A helical aspartate, set between a methionine and a phenylalanine, is the most distinctive feature of this site. It offers a negative charge with greasy neighbours on both sides. It belongs to an ArnR1-like winged helix-turn-helix domain-containing protein from Archaea, and the binder facing it is a nanobody. Everything here, structures and outcomes alike, is computed, and nothing has been measured.

Target sequence: MFKKRRIKKDYDAALAEGETGDAEKILKENPWLQDYIEEDDDAEIGFKQICGAIGIMEDELHGPVPIDEVLYCLEMDFSNKMPASELESLLISLEAKNYIKNEAGGYTLTIEGGRICDNYLNKISRELHQELELDSI

Starting nanobody: EVQLVESGGGLVQTGDSLRLSCAASGSISRILIMAWFRQAPGKQRELVARVTDGGSIDYADFAKVRFTISRDTAKQTVYLQMSSLRPEDTAVYYCAVLGIVQLYWGQGTQVTVSS

Residues are counted sequentially along each chain, so nanobody numbers may differ from standard antibody schemes. The aspartate is the target's Asp77. In the starting model, the binder's Arg30, in CDR1, forms salt bridges with it and with the target's Glu60, and lies against Ile56. CDR3 covers a greasy strip: binder Ile100 and Val101 meet target Phe78, Leu98 meets Leu128, and Leu103 meets Leu132. Framework residues Phe37, Arg45, Leu47 and Trp105 reach the target's C-terminal tail around Asp135.

Each variant below is compared with the parent, meaning the best design so far. A variant becomes the new parent only when its computed binding goes up.

### Variant 1: D58L

What happens when Asp58, in the binder's CDR2, becomes leucine?

Prediction: computed binding stays level, and the parent is kept. Neither the old aspartate nor the new leucine holds a steady contact with the target. The likely reason is simple: a side chain that meets nothing has little to lose when its charge is removed.

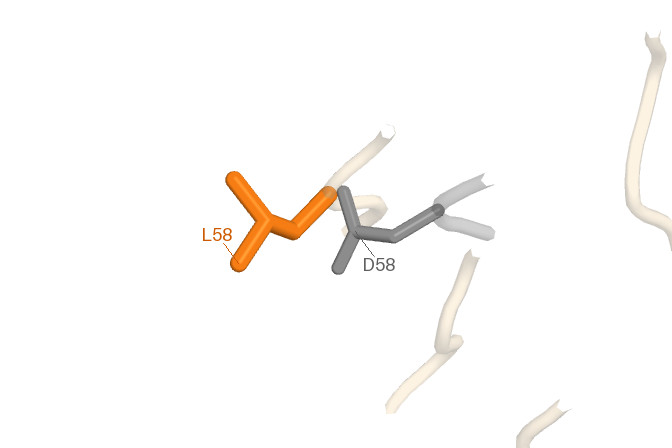
Close-up of D58L, with no target residue near enough to be drawn; in all close-ups the old side chain is gray, the new one orange and the target's residues blue. Only one of the repeated predictions is pictured each time, with dashes for its possible hydrogen bonds; only those that persist from model to model count as bonds in the text.

### Variant 2: I33T

Ile33 sits in CDR1. How does the design respond to a smaller, more polar threonine there?

Prediction: there is no real movement in computed binding, so the parent stays. Ile33 lies against target His129, while Thr33 only grazes it. Binder Leu98 now also rests against His129, which may make up for the lost contact.

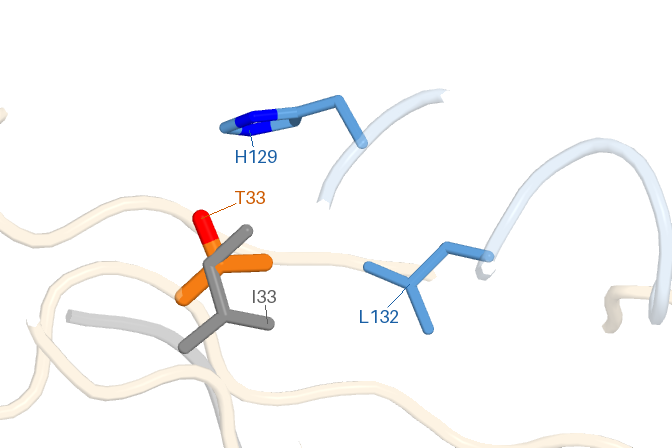
Close-up of I33T, with target residues His129 and Leu132.

### Variant 3: S27V/S29E/L98F

Two CDR1 changes, S27V and S29E, arrive together with L98F in CDR3. Where does computed binding go?

Prediction: sharply down, and the parent is unchanged. In the parent, Ser29 pairs backbone to backbone with target Met76, Ser27 brushes Glu75 and Met76, and Leu98 lies against Leu128. The variant's placement is too uncertain to read new contacts. Glu29 would bring negative charge close to acidic Asp77, a possible source of trouble, but the three changes cannot be separated.

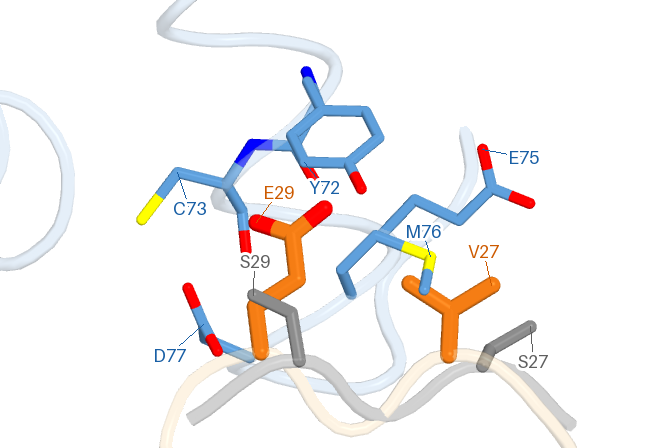
Close-up of S27V/S29E, with the variant laid onto the earlier design's pose, and target residues Tyr72, Cys73, Glu75, Met76 and Asp77.

### Variant 4: L103F

Does phenylalanine serve as well as leucine at position 103 in CDR3?

Prediction: computed binding goes down, and the parent remains. Leu103 lies against target Glu131 and Leu132. No trustworthy placement emerges for Phe103, so its contacts are unknown. One inference is that a larger, purely greasy ring gains nothing beside a charged glutamate.

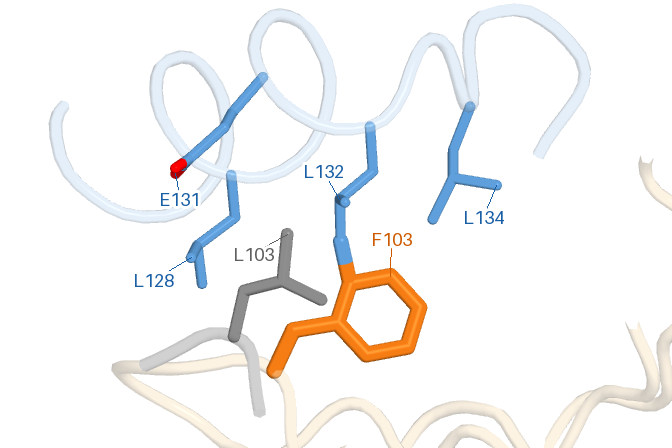
Close-up of L103F, with target residues Leu128, Glu131, Leu132 and Leu134.

### Variant 5: Y104K

Tyr104 lies at the end of CDR3. What does a lysine do in its place?

Prediction: computed binding holds steady, and the parent carries on. Tyr104 only skims target Ser79, and Lys104 has no lasting contact. The model also loses framework contacts from Phe37 to Asp135 and Ser136, and from Trp105 to Asp135. Why those losses cost nothing is not clear from the contacts.

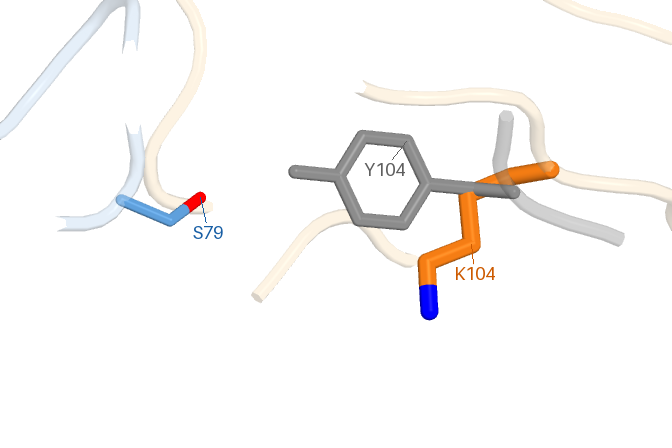
Close-up of Y104K, with target residue Ser79.

### Variant 6: R30I

What if Arg30, the CDR1 residue facing Asp77, turns into isoleucine?

Prediction: computed binding falls steeply, and the parent is retained. Arg30 makes salt bridges to target Glu60 and Asp77, lies against Ile56 and Asp77, and adds a hydrogen bond from its own backbone to Asp77. The variant has no dependable placement. Isoleucine can still offer greasy contact but cannot answer two acids, which probably explains the drop.

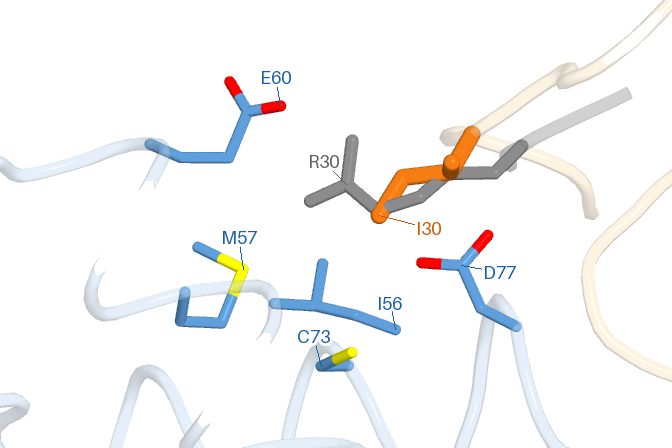
Close-up of R30I, with target residues Ile56, Met57, Glu60, Cys73 and Asp77.

### Variant 7: V101Y

Val101 is near the middle of CDR3. Is there room for a tyrosine?

Prediction: computed binding drops a long way, so the parent stands. Val101 nestles against target Phe78 and Ile124. With tyrosine, the model cannot place the binder reliably. The side chain is much bulkier and carries a polar group, so it probably suits this greasy spot poorly.

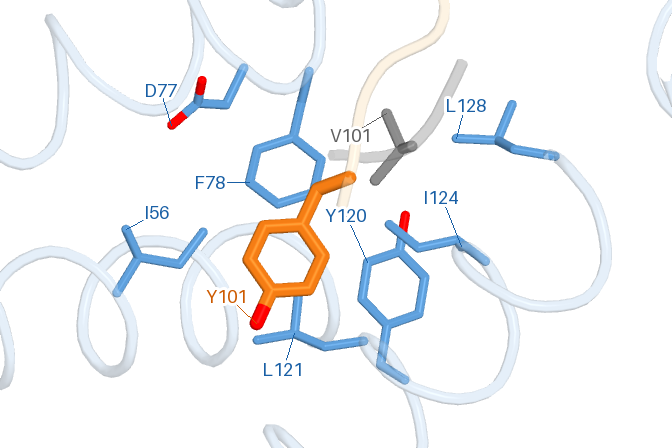
Close-up of V101Y, with target residues Ile56, Asp77, Phe78, Tyr120, Leu121, Ile124 and Leu128.

### Variant 8: R30K

Lysine keeps the positive charge of Arg30. Is that enough?

Prediction: no; computed binding goes far down and the parent is kept. Arg30 contacts Ile56, Glu60 and Asp77 on the target, whereas Lys30 comes without a confident placement. Charge alone therefore seems insufficient here, though the contacts do not show what lysine lacks.

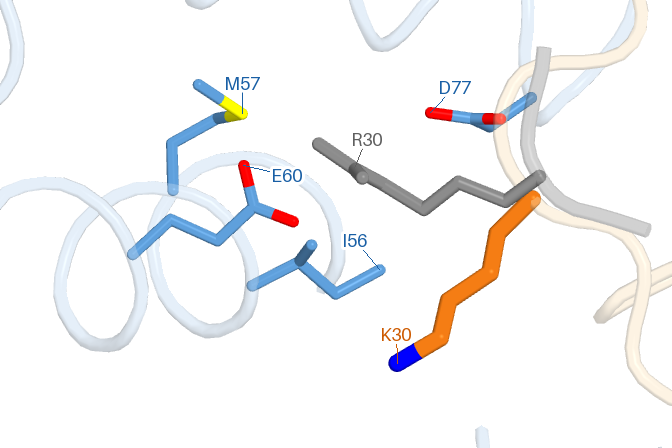
Close-up of R30K, with the variant laid onto the earlier design's pose, and target residues Ile56, Met57, Glu60 and Asp77.

### Variant 9: R30A

And if the side chain at position 30 is cut back to alanine?

Prediction: a large fall in computed binding, leaving the parent in place. The arginine's links to target Glu60 and Asp77 have no counterpart in alanine, and the variant's position is unresolved. Alanine is both small and uncharged, so it can neither fill the space nor pair with the acids, a reasonable explanation for the loss.

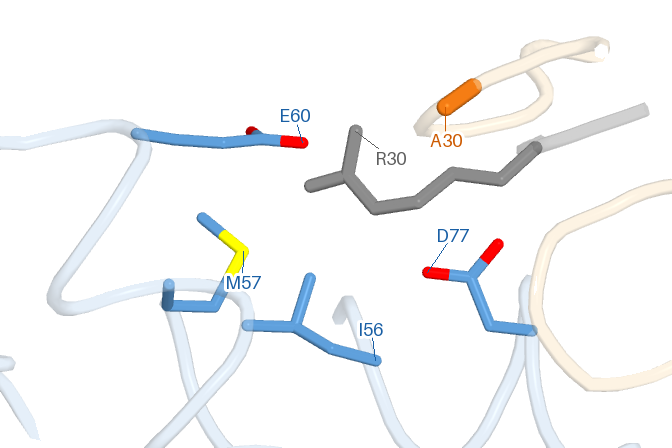
Close-up of R30A, with target residues Ile56, Met57, Glu60 and Asp77.

### Variant 10: I28L/L98V/I100S

This variant combines I28L in CDR1 with L98V and I100S in CDR3. What is the combined effect?

Prediction: computed binding is far down, and the parent does not change. Ile28 just brushes target Met76, Leu98 lies against Leu128, and Ile100 covers Asp77 and Phe78. None of the replacements can be placed with confidence. Polar Ser100 would offer Phe78 less greasy surface, which may contribute, but no single change can be blamed.

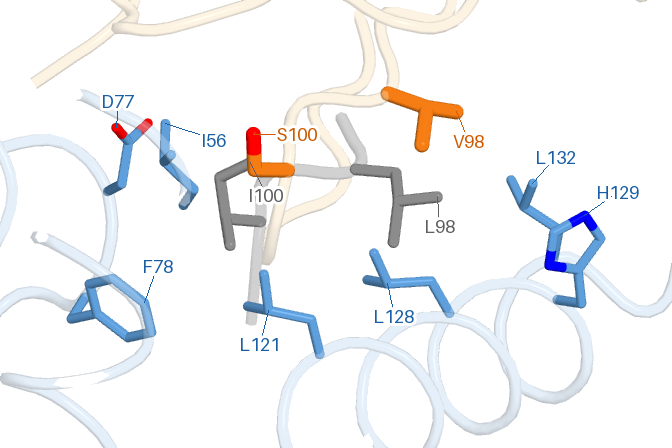
Close-up of L98V/I100S, with target residues Ile56, Asp77, Phe78, Leu121, Leu128, His129 and Leu132.

### Variant 11: A96I

Ala96 opens the CDR3 stretch. What does a larger isoleucine bring?

Prediction: computed binding goes up, and A96I is carried into the new parent. Ala96 hardly reaches target Leu132, while Ile96 lies firmly against it. The added greasy surface plausibly outweighs the contact that binder Phe37 loses with Asp135.

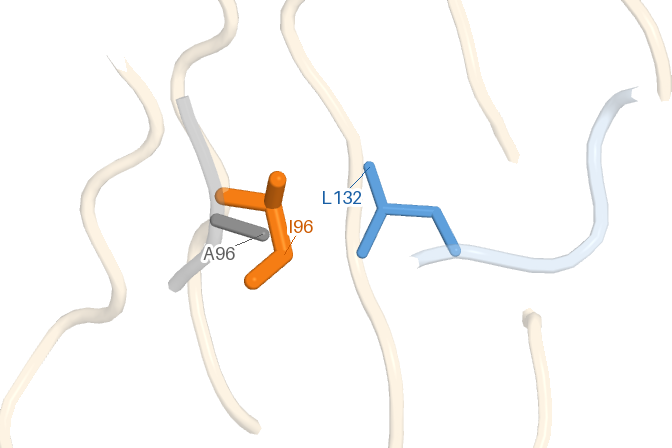
Close-up of A96I, with target residue Leu132.

### Variant 12: L103Y

With Ile96 in place, how does tyrosine fare at position 103?

Prediction: up again, so the parent now holds A96I and L103Y. Leu103 touches target Leu128, Glu131 and Leu132; Tyr103 keeps all three and adds a hydrogen bond to Glu131. Phe37 and Leu47 also come to rest against Leu134, and the Arg50 side chain hydrogen-bonds to that residue's backbone. Tyrosine's mix of ring and polar group probably suits a leucine-and-glutamate patch.

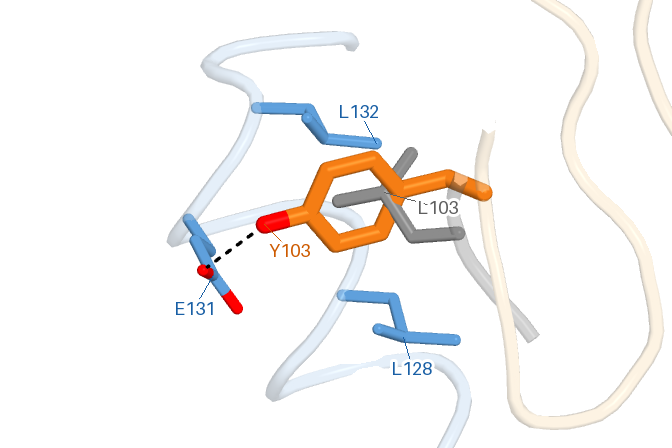
Close-up of L103Y, with target residues Leu128, Glu131 and Leu132.

### Variant 13: S29P/R30L/L98Y

S29P and R30L alter neighbours in CDR1, while L98Y alters CDR3. What follows?

Prediction: computed binding sinks sharply, and the parent is untouched. Ser29 hydrogen-bonds to target Asp77 and to the backbone of Met76, Arg30 bridges Glu60 and Asp77, and Leu98 lies against Leu128. The new side chains have no reliable positions. Leu30 cannot pair with the acids, a likely handicap, yet the shares of the three changes stay unknown.

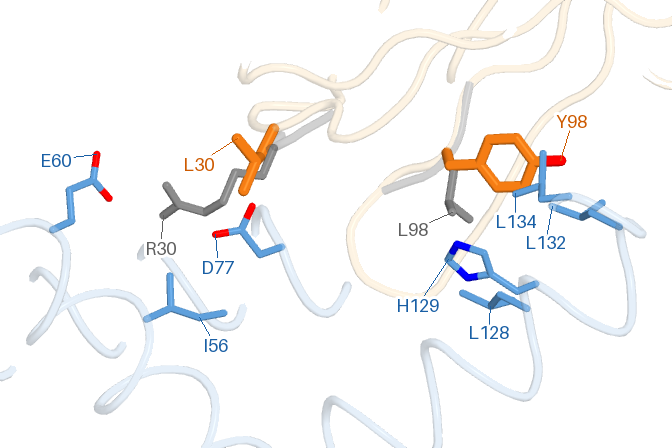
Close-up of R30L/L98Y, with the variant laid onto the earlier design's pose, and target residues Ile56, Glu60, Asp77, Leu128, His129, Leu132 and Leu134.

### Variant 14: D58L

The same CDR2 change as before meets a different parent. Is the answer the same?

Prediction: not this time; computed binding goes down, and Asp58 is kept. In this parent Asp58 rests against target Ile137, whereas Leu58 only grazes Leu134. The Arg50 hydrogen bond to the backbone of Leu134 also disappears. The position now has contacts to lose, which probably explains the different result.

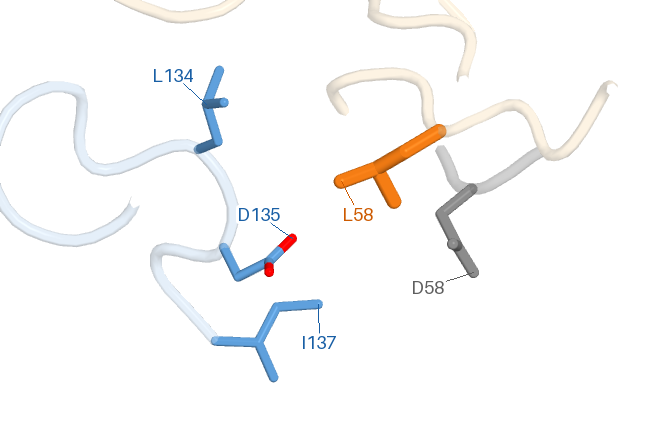
Close-up of D58L, with target residues Leu134, Asp135 and Ile137.

### Variant 15: I33E

Can CDR1 position 33 carry a negatively charged glutamate?

Prediction: it can, with computed binding about level, though the parent is not replaced. Ile33 lightly touches target His129 and Leu134. Glu33 lies against His129 and hydrogen-bonds to it. A polar partner for histidine seems to compensate for the lost greasy side chain without clearly improving on it.

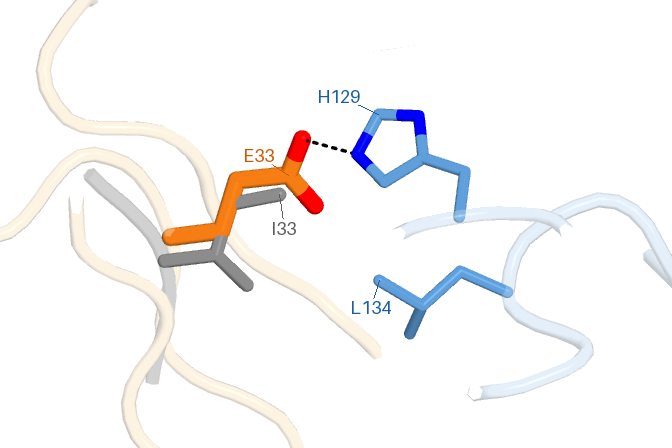
Close-up of I33E, with target residues His129 and Leu134.

### Variant 16: D58E/I96A/Y103A

D58E changes CDR2, while I96A and Y103A shorten two CDR3 side chains. What is the result?

Prediction: computed binding drops heavily, and the parent survives. Ile96 and Tyr103 shrink to alanines that scarcely reach target Leu128, Glu131 and Leu132, and the hydrogen bond to Glu131 goes. Glu58 loses Ile137, Leu47 loses Leu134, and Arg50 loses its salt bridge with Asp135. Leu98 gains Leu132, evidently too little. Lost side-chain bulk is a likely cause, but the changes are not separated.

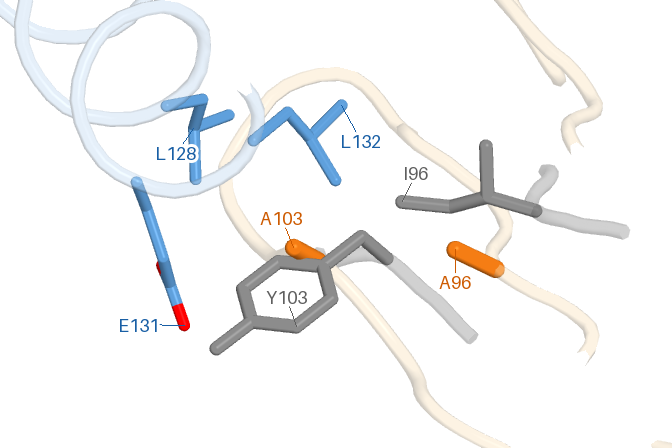
Close-up of I96A/Y103A, with target residues Leu128, Glu131 and Leu132.

### Variant 17: S27T/R30H/I33E

Three CDR1 changes come together: S27T, R30H and I33E. Which way does computed binding move?

Prediction: it goes up, and all three join the parent. Thr27 grazes target Met76 just as Ser27 does. His30 still lies against Ile56 and Asp77 and keeps its backbone hydrogen bond to Asp77, with hydrogen bonds to Glu60 and Asp77 replacing the salt bridges. Glu33 hydrogen-bonds to His129. Histidine's polar ring may suit the acids, but the gain belongs to the trio.

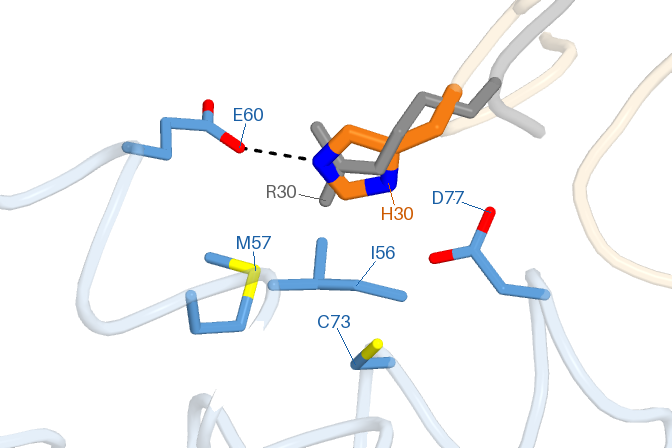
Close-up of R30H, with target residues Ile56, Met57, Glu60, Cys73 and Asp77.

### The best design and its lessons

This last variant is the best overall. It carries S27T, R30H, I33E, A96I and L103Y, and its computed binding is far above that of the starting design.

Best nanobody: EVQLVESGGGLVQTGDSLRLSCAASGTISHILEMAWFRQAPGKQRELVARVTDGGSIDYADFAKVRFTISRDTAKQTVYLQMSSLRPEDTAVYYCIVLGIVQYYWGQGTQVTVSS

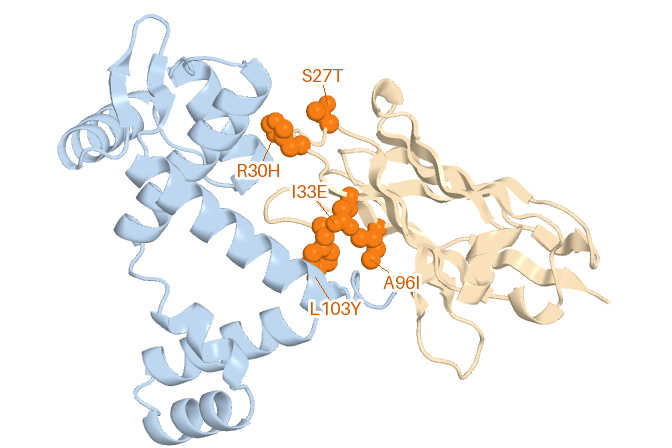
The whole final complex, with the target pale blue, the binder pale orange, and the side chains that differ from the start shown as orange spheres.

What does this target want from a binder? Around Asp77 and Glu60, the predictions favor a residue at position 30 that meets both acids while lying against Ile56. Arginine does this, and so does histidine in its winning combination. Isoleucine, alanine and lysine each fail alone, so neither greasy contact nor positive charge is enough by itself.

Along the greasy strip, the predictions favor Ile96 against Leu132 and a compact Val101 between Phe78 and Ile124, where tyrosine fares badly. Leu98 and Ile100 also look worth keeping, but their replacements were only tried in groups, so that advice is tentative.

At position 103, tyrosine is favored because it covers the leucines and also hydrogen-bonds to Glu131. Phenylalanine does worse than leucine, though in an earlier parent, and alanine appears only in a losing group.

Near the tail, Arg50 engages Leu134 and Asp135, while Asp58 is best left alone once it contacts Ile137. Position 33 is forgiving: threonine and glutamate alone both hold level, and glutamate offers His129 a polar partner. Position 104 tolerates lysine.

The things to avoid are uncharged greasy side chains facing the acids, excess bulk at position 101, and trimming the CDR3 side chains that cover Leu128 and Leu132.